The target is a DUF2489 domain-containing protein from Myxococcales.

Target sequence: MAEVPPTIRMQLCIEDVLRNRVPLFDGVERLLGISEQVPELARDRDLRKLAELLAQVEHLPIGAARAHWQREALHRVDRELMELERRHQDAVFYACRRLQDALGRLLA

Starting nanobody, numbered sequentially along the chain: QVQLQESGGGLVQAGGSLRLSCAASEHLDRVRLLGWFRQAPGKEREFVAAIRWSNGRTYYADSVKGRFTISRDNAKRTQYLQMSSLKPEDTAVYYCAALKFRADYADLEDYAYWGQGTQVTVSS

Predicted complex (target, then binder):
Amino acid sequence: MAEVPPTIRMQLCIEDVLRNRVPLFDGVERLLGISEQVPELARDRDLRKLAELLAQVEHLPIGAARAHWQREALHRVDRELMELERRHQDAVFYACRRLQDALGRLLA
Amino acid sequence: QVQLQESGGGLVQAGGSLRLSCAASEHLDRVRLLGWFRQAPGKEREFVAAIRWSNGRTYYADSVKGRFTISRDNAKRTQYLQMSSLKPEDTAVYYCAALKFRADYADLEDYAYWGQGTQVTVSS
């Protein structure tokens, strides 16, 4: 898996986010993790924006952290998570589309 | 359960051309990428080229851009690597690979399926 270039892995992750194949912030977290392997994007403004948006949901269980929560506790907090996803979806999609263009230039 | 079989390798002179084929044993459900990797003796396996299954977009390593072309024939469940302007440094075992979706968030690794490899040797 590490053999596929991180730039390609980022494009696949962005597609997952834009096509709603993964929960919004699970996708953002994965994307930011892969981006650490792409030094050409170290100062990218869209990645910084995504990191800022992810930080706003860090108090809620996303991704693998959900496995540590009781089902009833998850039920109570998932309404807040859904609202934050709804609130931020447009900003995440905008940043992702701009990142898609930047990655296309790096891969050209 | 998916099996990939490479063919088309062999010996060729520098400047020559060769076409590799990779056939799948069954439909490639949920495939994200089909690609080629290569490994020369004593080196790590490296990325060569890939094609995104959903839209046909292609990707190439810098070392092969302009010389290699990846393509697919969905009806035959086959992908191809057309290699031109071959150099001795292209000598390697070439592996076909398929990368599939993973739906389990507890383990976020993508799954890769690999062929057995085909030898390409470019003589000077």

All structures and binding changes here are computed predictions, not measurements.

## Variant 1

Do Arg32→Lys and Ala106→Tyr together tend to improve or spoil binding?

They are predicted to improve it, and this variant becomes the parent for further mutations. In CDR1, Lys32 keeps the salt bridge to target Asp16 but gives up arginine's contacts with target Leu12. In CDR3, Tyr106 reaches target Pro23 and Arg66, where alanine had no steady partner. The added packing may help, though neither mutation is tested alone.

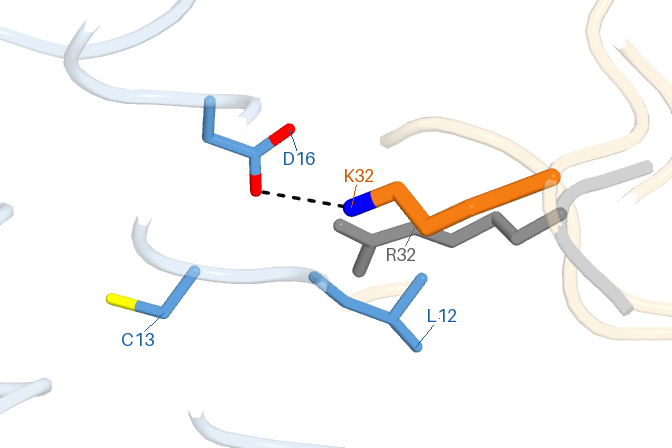
Arg32→Lys, with the old side chain gray, the new one orange, and target Leu12, Cys13 and Asp16 blue. In every panel, a dashed line is a polar contact in that particular model; the text goes by what most predictions agree on, which may be fewer bonds.

## Variant 2

How does Phe101→Ala alter the interaction with the target?

The modelled interaction is enhanced, and Ala101 is kept. The CDR3 phenylalanine rests against target Arg21, whereas alanine makes no lasting contact. That loss does not explain the gain.

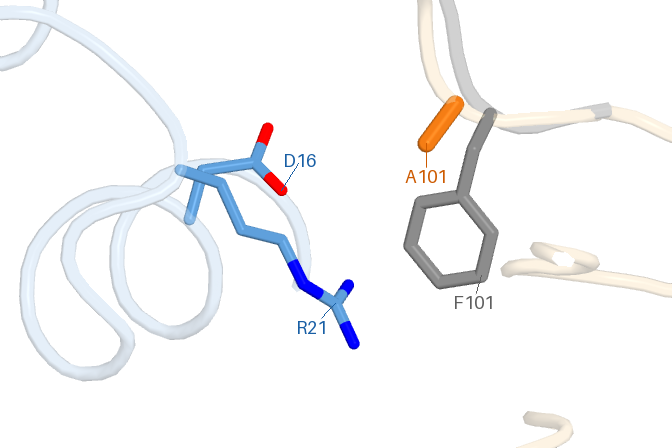
Phe101→Ala beside target Asp16 and Arg21.

## Variant 3

What is the expected effect of Tyr59→Ser with Tyr105→Phe?

Binding is expected to diminish greatly, so the parent stays. There, Tyr59 lies against target Ile8 and Leu107 and hydrogen-bonds to Gln11, while Tyr105 covers target Arg21, Val22 and Pro23. The variant cannot be placed reliably on the target, so its contacts are unknown.

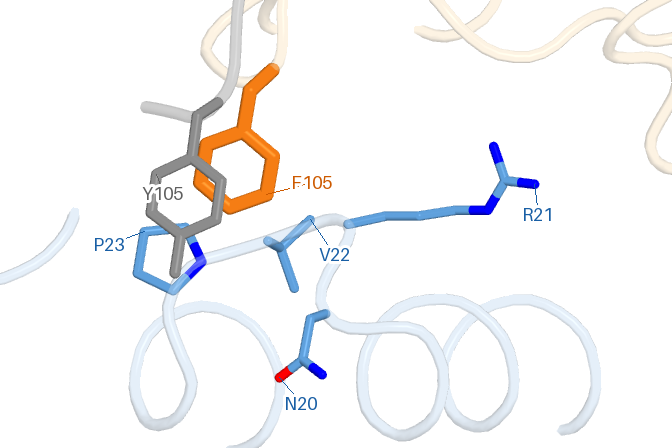
Tyr105→Phe beside target Arg21, Val22 and Pro23.

## Variant 4

Is binding improved or spoiled by Arg52→Lys with Trp53→Ala?

Predicted binding improves, and both CDR2 mutations carry forward. Lys52 retains arginine's salt bridge to target Glu15, adds a hydrogen bond to Gln11, and lies against Leu12 and Glu15. Binder position 53 has no steady contact before or after. Lysine may fit this helix better, but its effect is not isolated.

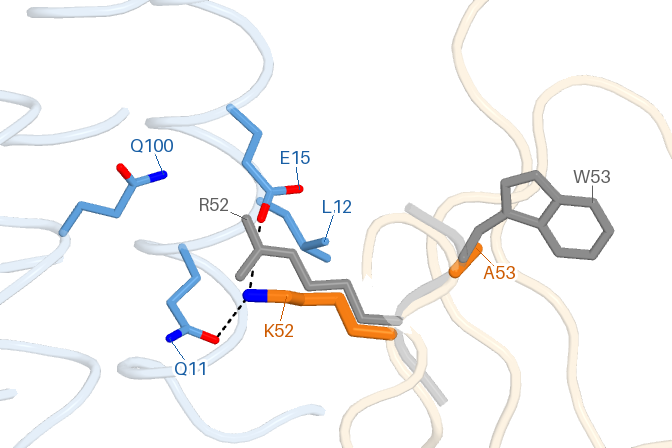
Arg52→Lys and Trp53→Ala with target Gln11, Leu12 and Glu15.

## Variant 5

What does Ala97→Val do to the interaction?

The computed interaction is diminished, so Ala97 stays. Both side chains touch target Met1, but binder Trp114 loses its contact with target Glu3. The branched valine may crowd the target's N-terminus.

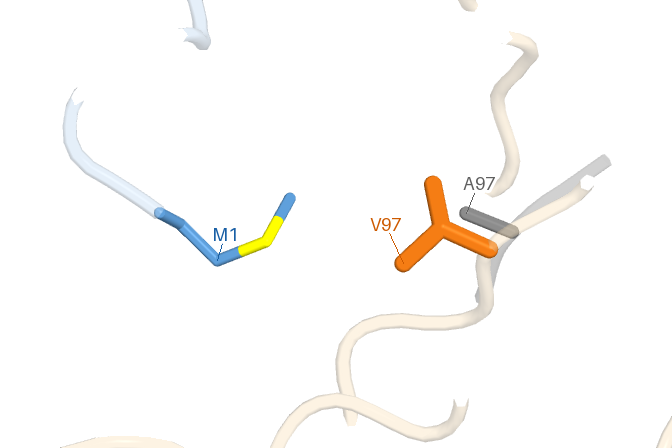
Ala97→Val beside target Met1.

## Variant 6

What effect on binding should be expected from Tyr105→Leu?

A large loss is expected, and the parent stands. Leucine still meets target Arg21, Val22 and Pro23, but neighbouring binder Tyr106 loses target Arg66. A flat aromatic ring may support this part of CDR3 in a way leucine cannot.

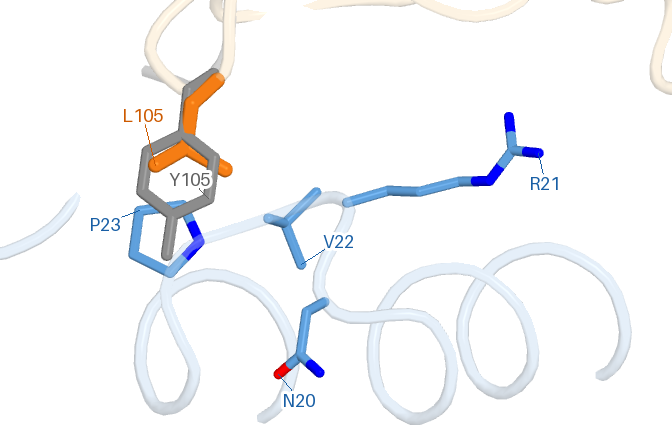
Tyr105→Leu beside target Arg21, Val22 and Pro23.

## Variant 7

Does Leu108→Phe tend to help or harm binding?

It seems to do neither in the prediction, and Leu108 remains. Packing against target Gly63 and Ala64 disappears, while the hydrogen bond to target Arg30 survives. That bond uses the binder's backbone, which may explain the tolerance.

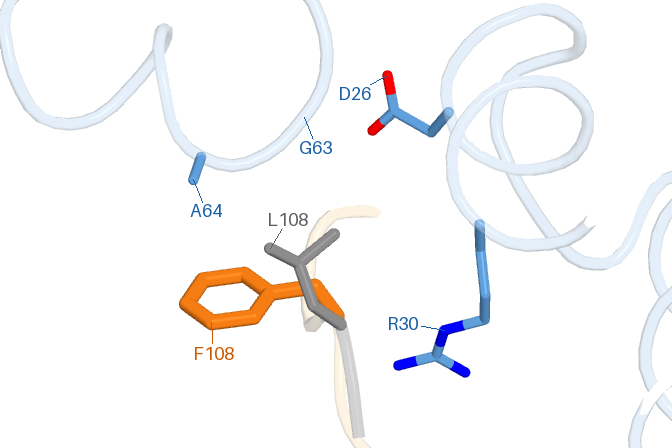
Leu108→Phe with target Asp26, Arg30, Gly63 and Ala64.

## Variant 8

How do binder mutations Arg30→Gly, Arg102→Ser and Ala112→Met alter the interaction?

They leave the modelled interaction essentially unaltered, and none is kept. Binder position 30 has no steady partner either way. Ser102 removes a positive charge near target Arg30 but gives up target Val22, and Met112 grazes target Val4 where alanine touched Met1.

Elsewhere, packing grows around target Ile8 and Val22 and shrinks around Met1, and binder Lys52 loses its hydrogen bond to target Gln11. These gains and losses may cancel.

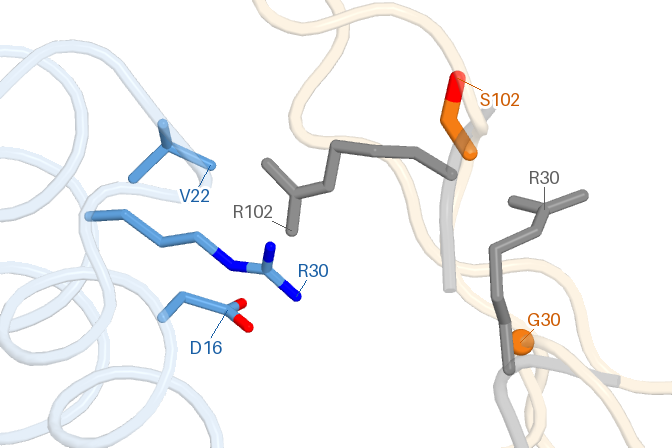
Binder Arg102→Ser and Arg30→Gly with target Asp16, Val22 and Arg30.

## Variant 9

What is the expected effect of Tyr105→Phe alone?

It is expected to have little effect, and Tyr105 stays. Phenylalanine covers the same target residues, Arg21, Val22 and Pro23, so the hydroxyl appears dispensable. This casts suspicion on Tyr59→Ser in variant 3.

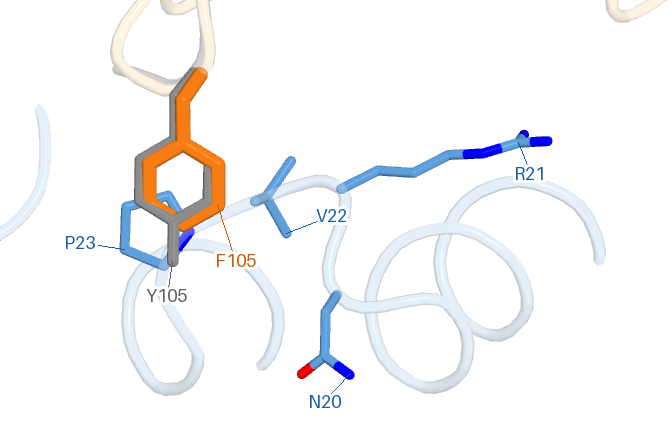
Tyr105→Phe with the target loop from Asn20 to Pro23.

## Variant 10

Do Lys100→Val, Arg102→Ser and Glu109→Val improve or spoil binding?

They improve predicted binding, and all three enter the parent. Position 100 has no steady contact with either side chain. Ser102 sheds arginine's contact with target Val22 and its like charge near target Arg30, which Val109, unlike the glutamate, just brushes.

Binder Leu108 gains target Val22 and Asp26, and binder Leu33 gains target Ile8, while binder Ala97 and Ala112 leave target Met1. Reduced repulsion may contribute, but variant 8 also carries Ser102 without a gain, so the credit belongs to the combination.

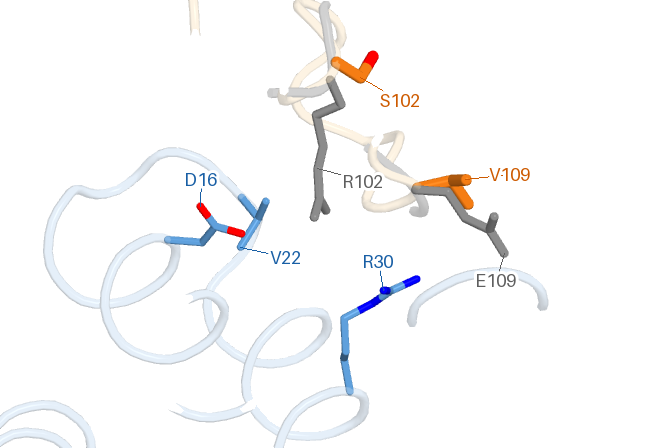
Arg102→Ser and Glu109→Val with target Asp16, Val22 and Arg30.

## Variant 11

How does the interaction change with Leu99→Val and Tyr105→Phe?

It is predicted to weaken, and both are dropped. Leu99 lightly touches target Met1 and Leu12, whereas valine settles against Met1 alone. Phe105 preserves tyrosine's contacts and is neutral in an earlier parent, making Val99 the likelier cause, though the contacts offer no clear reason.

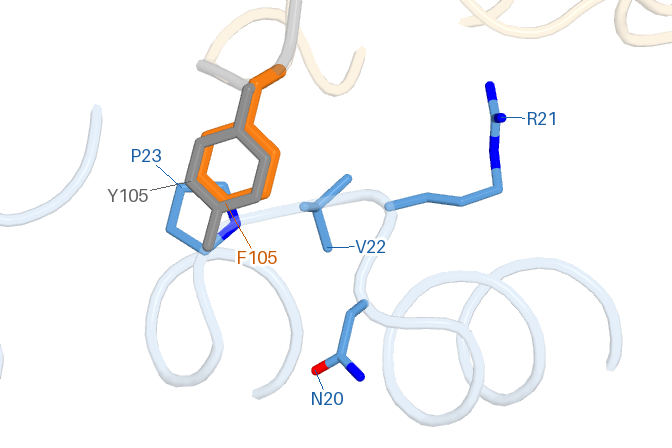
Tyr105→Phe beside target Arg21, Val22 and Pro23.

## Variant 12

What are Lys52→Leu and Leu99→Tyr expected to do to binding?

They are expected to diminish it, so the parent stays. Leu52 only skims the helix and cannot form lysine's salt bridge to target Glu15 or hydrogen bond to Gln11. Tyr99 replaces light contacts with packing against target Met1 and Val4, but binder Leu33 loses target Val4 and Ile8, and binder Phe37 loses target Met1. Either lost polar bonds or crowding could be responsible.

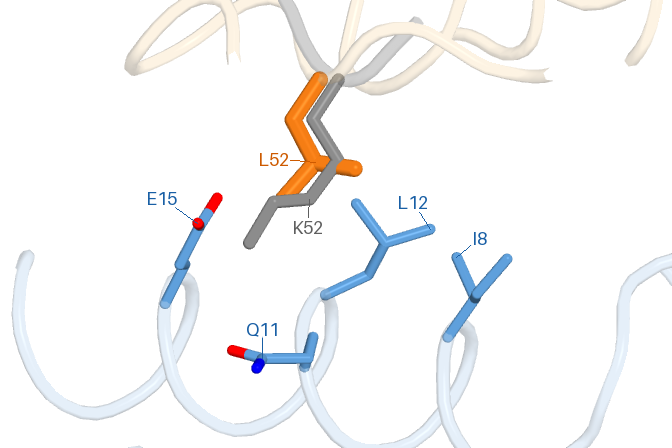
Lys52→Leu with target Ile8, Gln11, Leu12 and Glu15.

## Variant 13

Does pairing Lys32→Arg with Tyr59→Ser help or harm binding?

It harms modelled binding severely, and neither is kept. Arg32 holds target Leu12 and Asp16 and regains a hydrogen bond to the Leu12 backbone, but brings its charge near target Arg21. Ser59 keeps target Ile8 while losing Leu107 and Gln11. Both variants containing Ser59 fare badly, suggesting that tyrosine's reach matters.

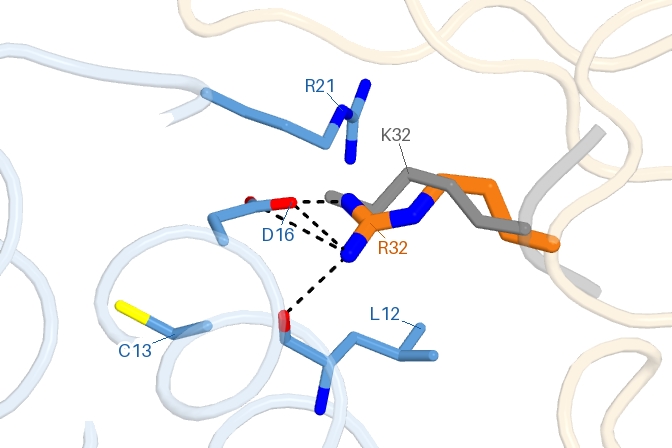
Lys32→Arg with target Leu12, Asp16 and Arg21.

## Variant 14

How do Tyr105→Ile and Tyr106→Asp alter the interaction?

The computed interaction is greatly diminished, and both tyrosines stay. Neither replacement makes steady contact, so their hold on target Arg21, Val22, Pro23 and Arg66 is gone. Binder Leu108 also stops packing against target Arg30. Despite its arginines, this patch seems to favor broad rings over this smaller, acidic pairing.

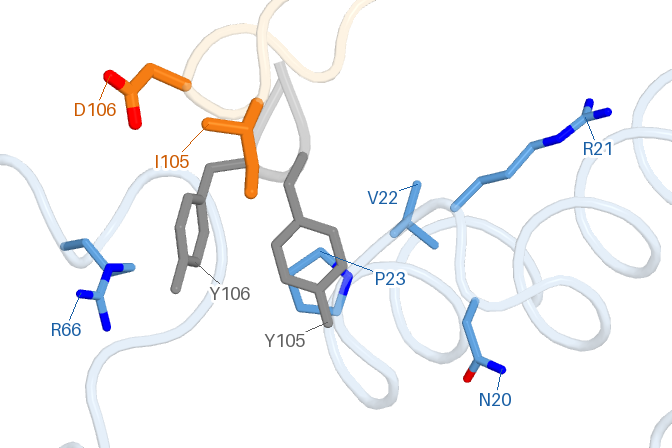
Tyr105→Ile and Tyr106→Asp with target Arg21, Val22, Pro23 and Arg66.

## Variant 15

What is the expected effect of Tyr106→Phe?

Essentially none is expected, and Tyr106 remains. Both rings lie against target Pro23 and Arg66, suggesting that the ring matters more than its hydroxyl.

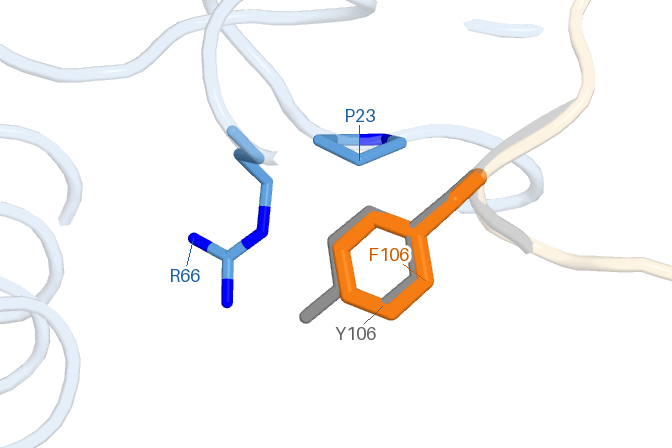
Tyr106→Phe beside target Pro23 and Arg66.

## Variant 16

Do Ser54→Trp and Tyr105→Leu tend to improve or spoil binding?

They are predicted to spoil it badly, so the parent stands. Trp54 trades serine's hydrogen bond to target Glu15 for packing against Arg19, while Leu105 keeps tyrosine's partners. Leu105 alone causes a large drop in variant 6, so tryptophan's share is unclear.

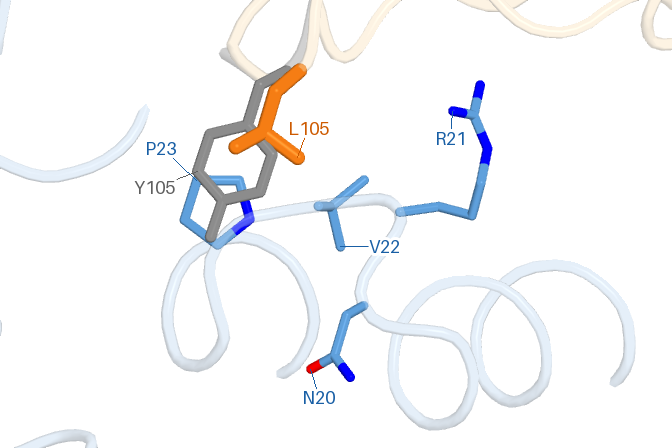
Tyr105→Leu with the target loop from Asn20 to Pro23.

## Variant 17

What do Leu33→Ile and Tyr105→Phe do to the interaction?

The modelled interaction weakens sharply, and neither is kept. Leu33 spans target Val4, Ile8 and Leu12, but isoleucine reaches only Leu12. Binder Leu108 also loses packing against target Arg30. Phe105 keeps its contacts and is tolerated alone in variant 9, so isoleucine's branching near the backbone is the likelier problem.

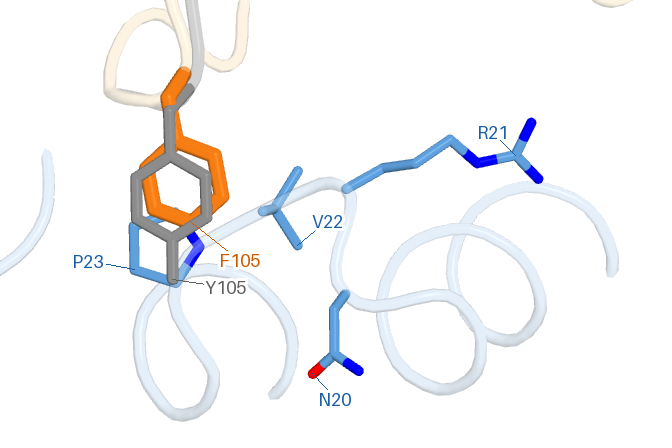
Tyr105→Phe beside target Arg21, Val22 and Pro23.

## Variant 18

What should be expected from Leu33→Tyr, Ser54→Tyr and Leu108→Ser?

Binding is expected to fall steeply, and the parent stays. There, Leu33 meets target Val4, Ile8 and Leu12, Ser54 bonds to target Glu15, and Leu108 rests on target Val22, Asp26 and Arg30. No trustworthy arrangement emerges for the variant, so the loss cannot be assigned to any one mutation.

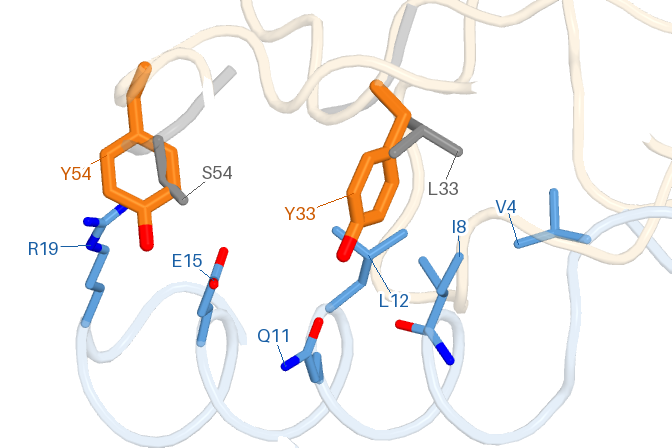
Ser54→Tyr and Leu33→Tyr laid onto the parent's pose, with target Val4, Ile8, Leu12, Glu15 and Arg19.

## The resulting design

Variant 10 is the best overall, with a confidently modelled interface and far better predicted binding than the start. It carries Arg32→Lys, Arg52→Lys, Trp53→Ala, Lys100→Val, Phe101→Ala, Arg102→Ser, Ala106→Tyr and Glu109→Val.

Its sequence: QVQLQESGGGLVQAGGSLRLSCAASEHLDRVKLLGWFRQAPGKEREFVAAIKASNGRTYYADSVKGRFTISRDNAKRTQYLQMSSLKPEDTAVYYCAALVASADYYDLVDYAYWGQGTQVTVSS

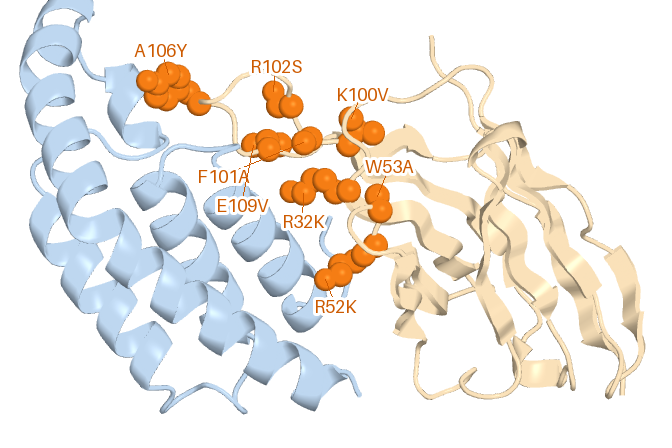
The final complex, with the target pale blue, the binder pale orange, and side chains that differ from the start as orange spheres.

## What this target wants

Along the target helix, the predictions favor binder lysines at 32 and 52, paired with target Asp16 and Glu15 respectively, and a hydrogen bond from binder Ser54 to that glutamate. Binder Leu33 and Tyr59 cover the nonpolar surface around target Ile8. Framework Phe37, Arg45, Phe47 and Trp114 hold the target's N-terminus.

In CDR3, they favor aromatic rings at 105 and 106 over the target's Arg21–Pro23 loop and Arg66, with either hydroxyl individually dispensable. Leucine or phenylalanine suits binder position 108, whose backbone bonds to target Arg30.

They disfavor leucine at binder position 105 and valine at 97. On the weaker evidence of combined mutations, they also disfavor serine at 59, leucine at 52, isoleucine at 105, aspartate at 106, bulky rings at 54, and the replacements tried for Leu33 and Leu99.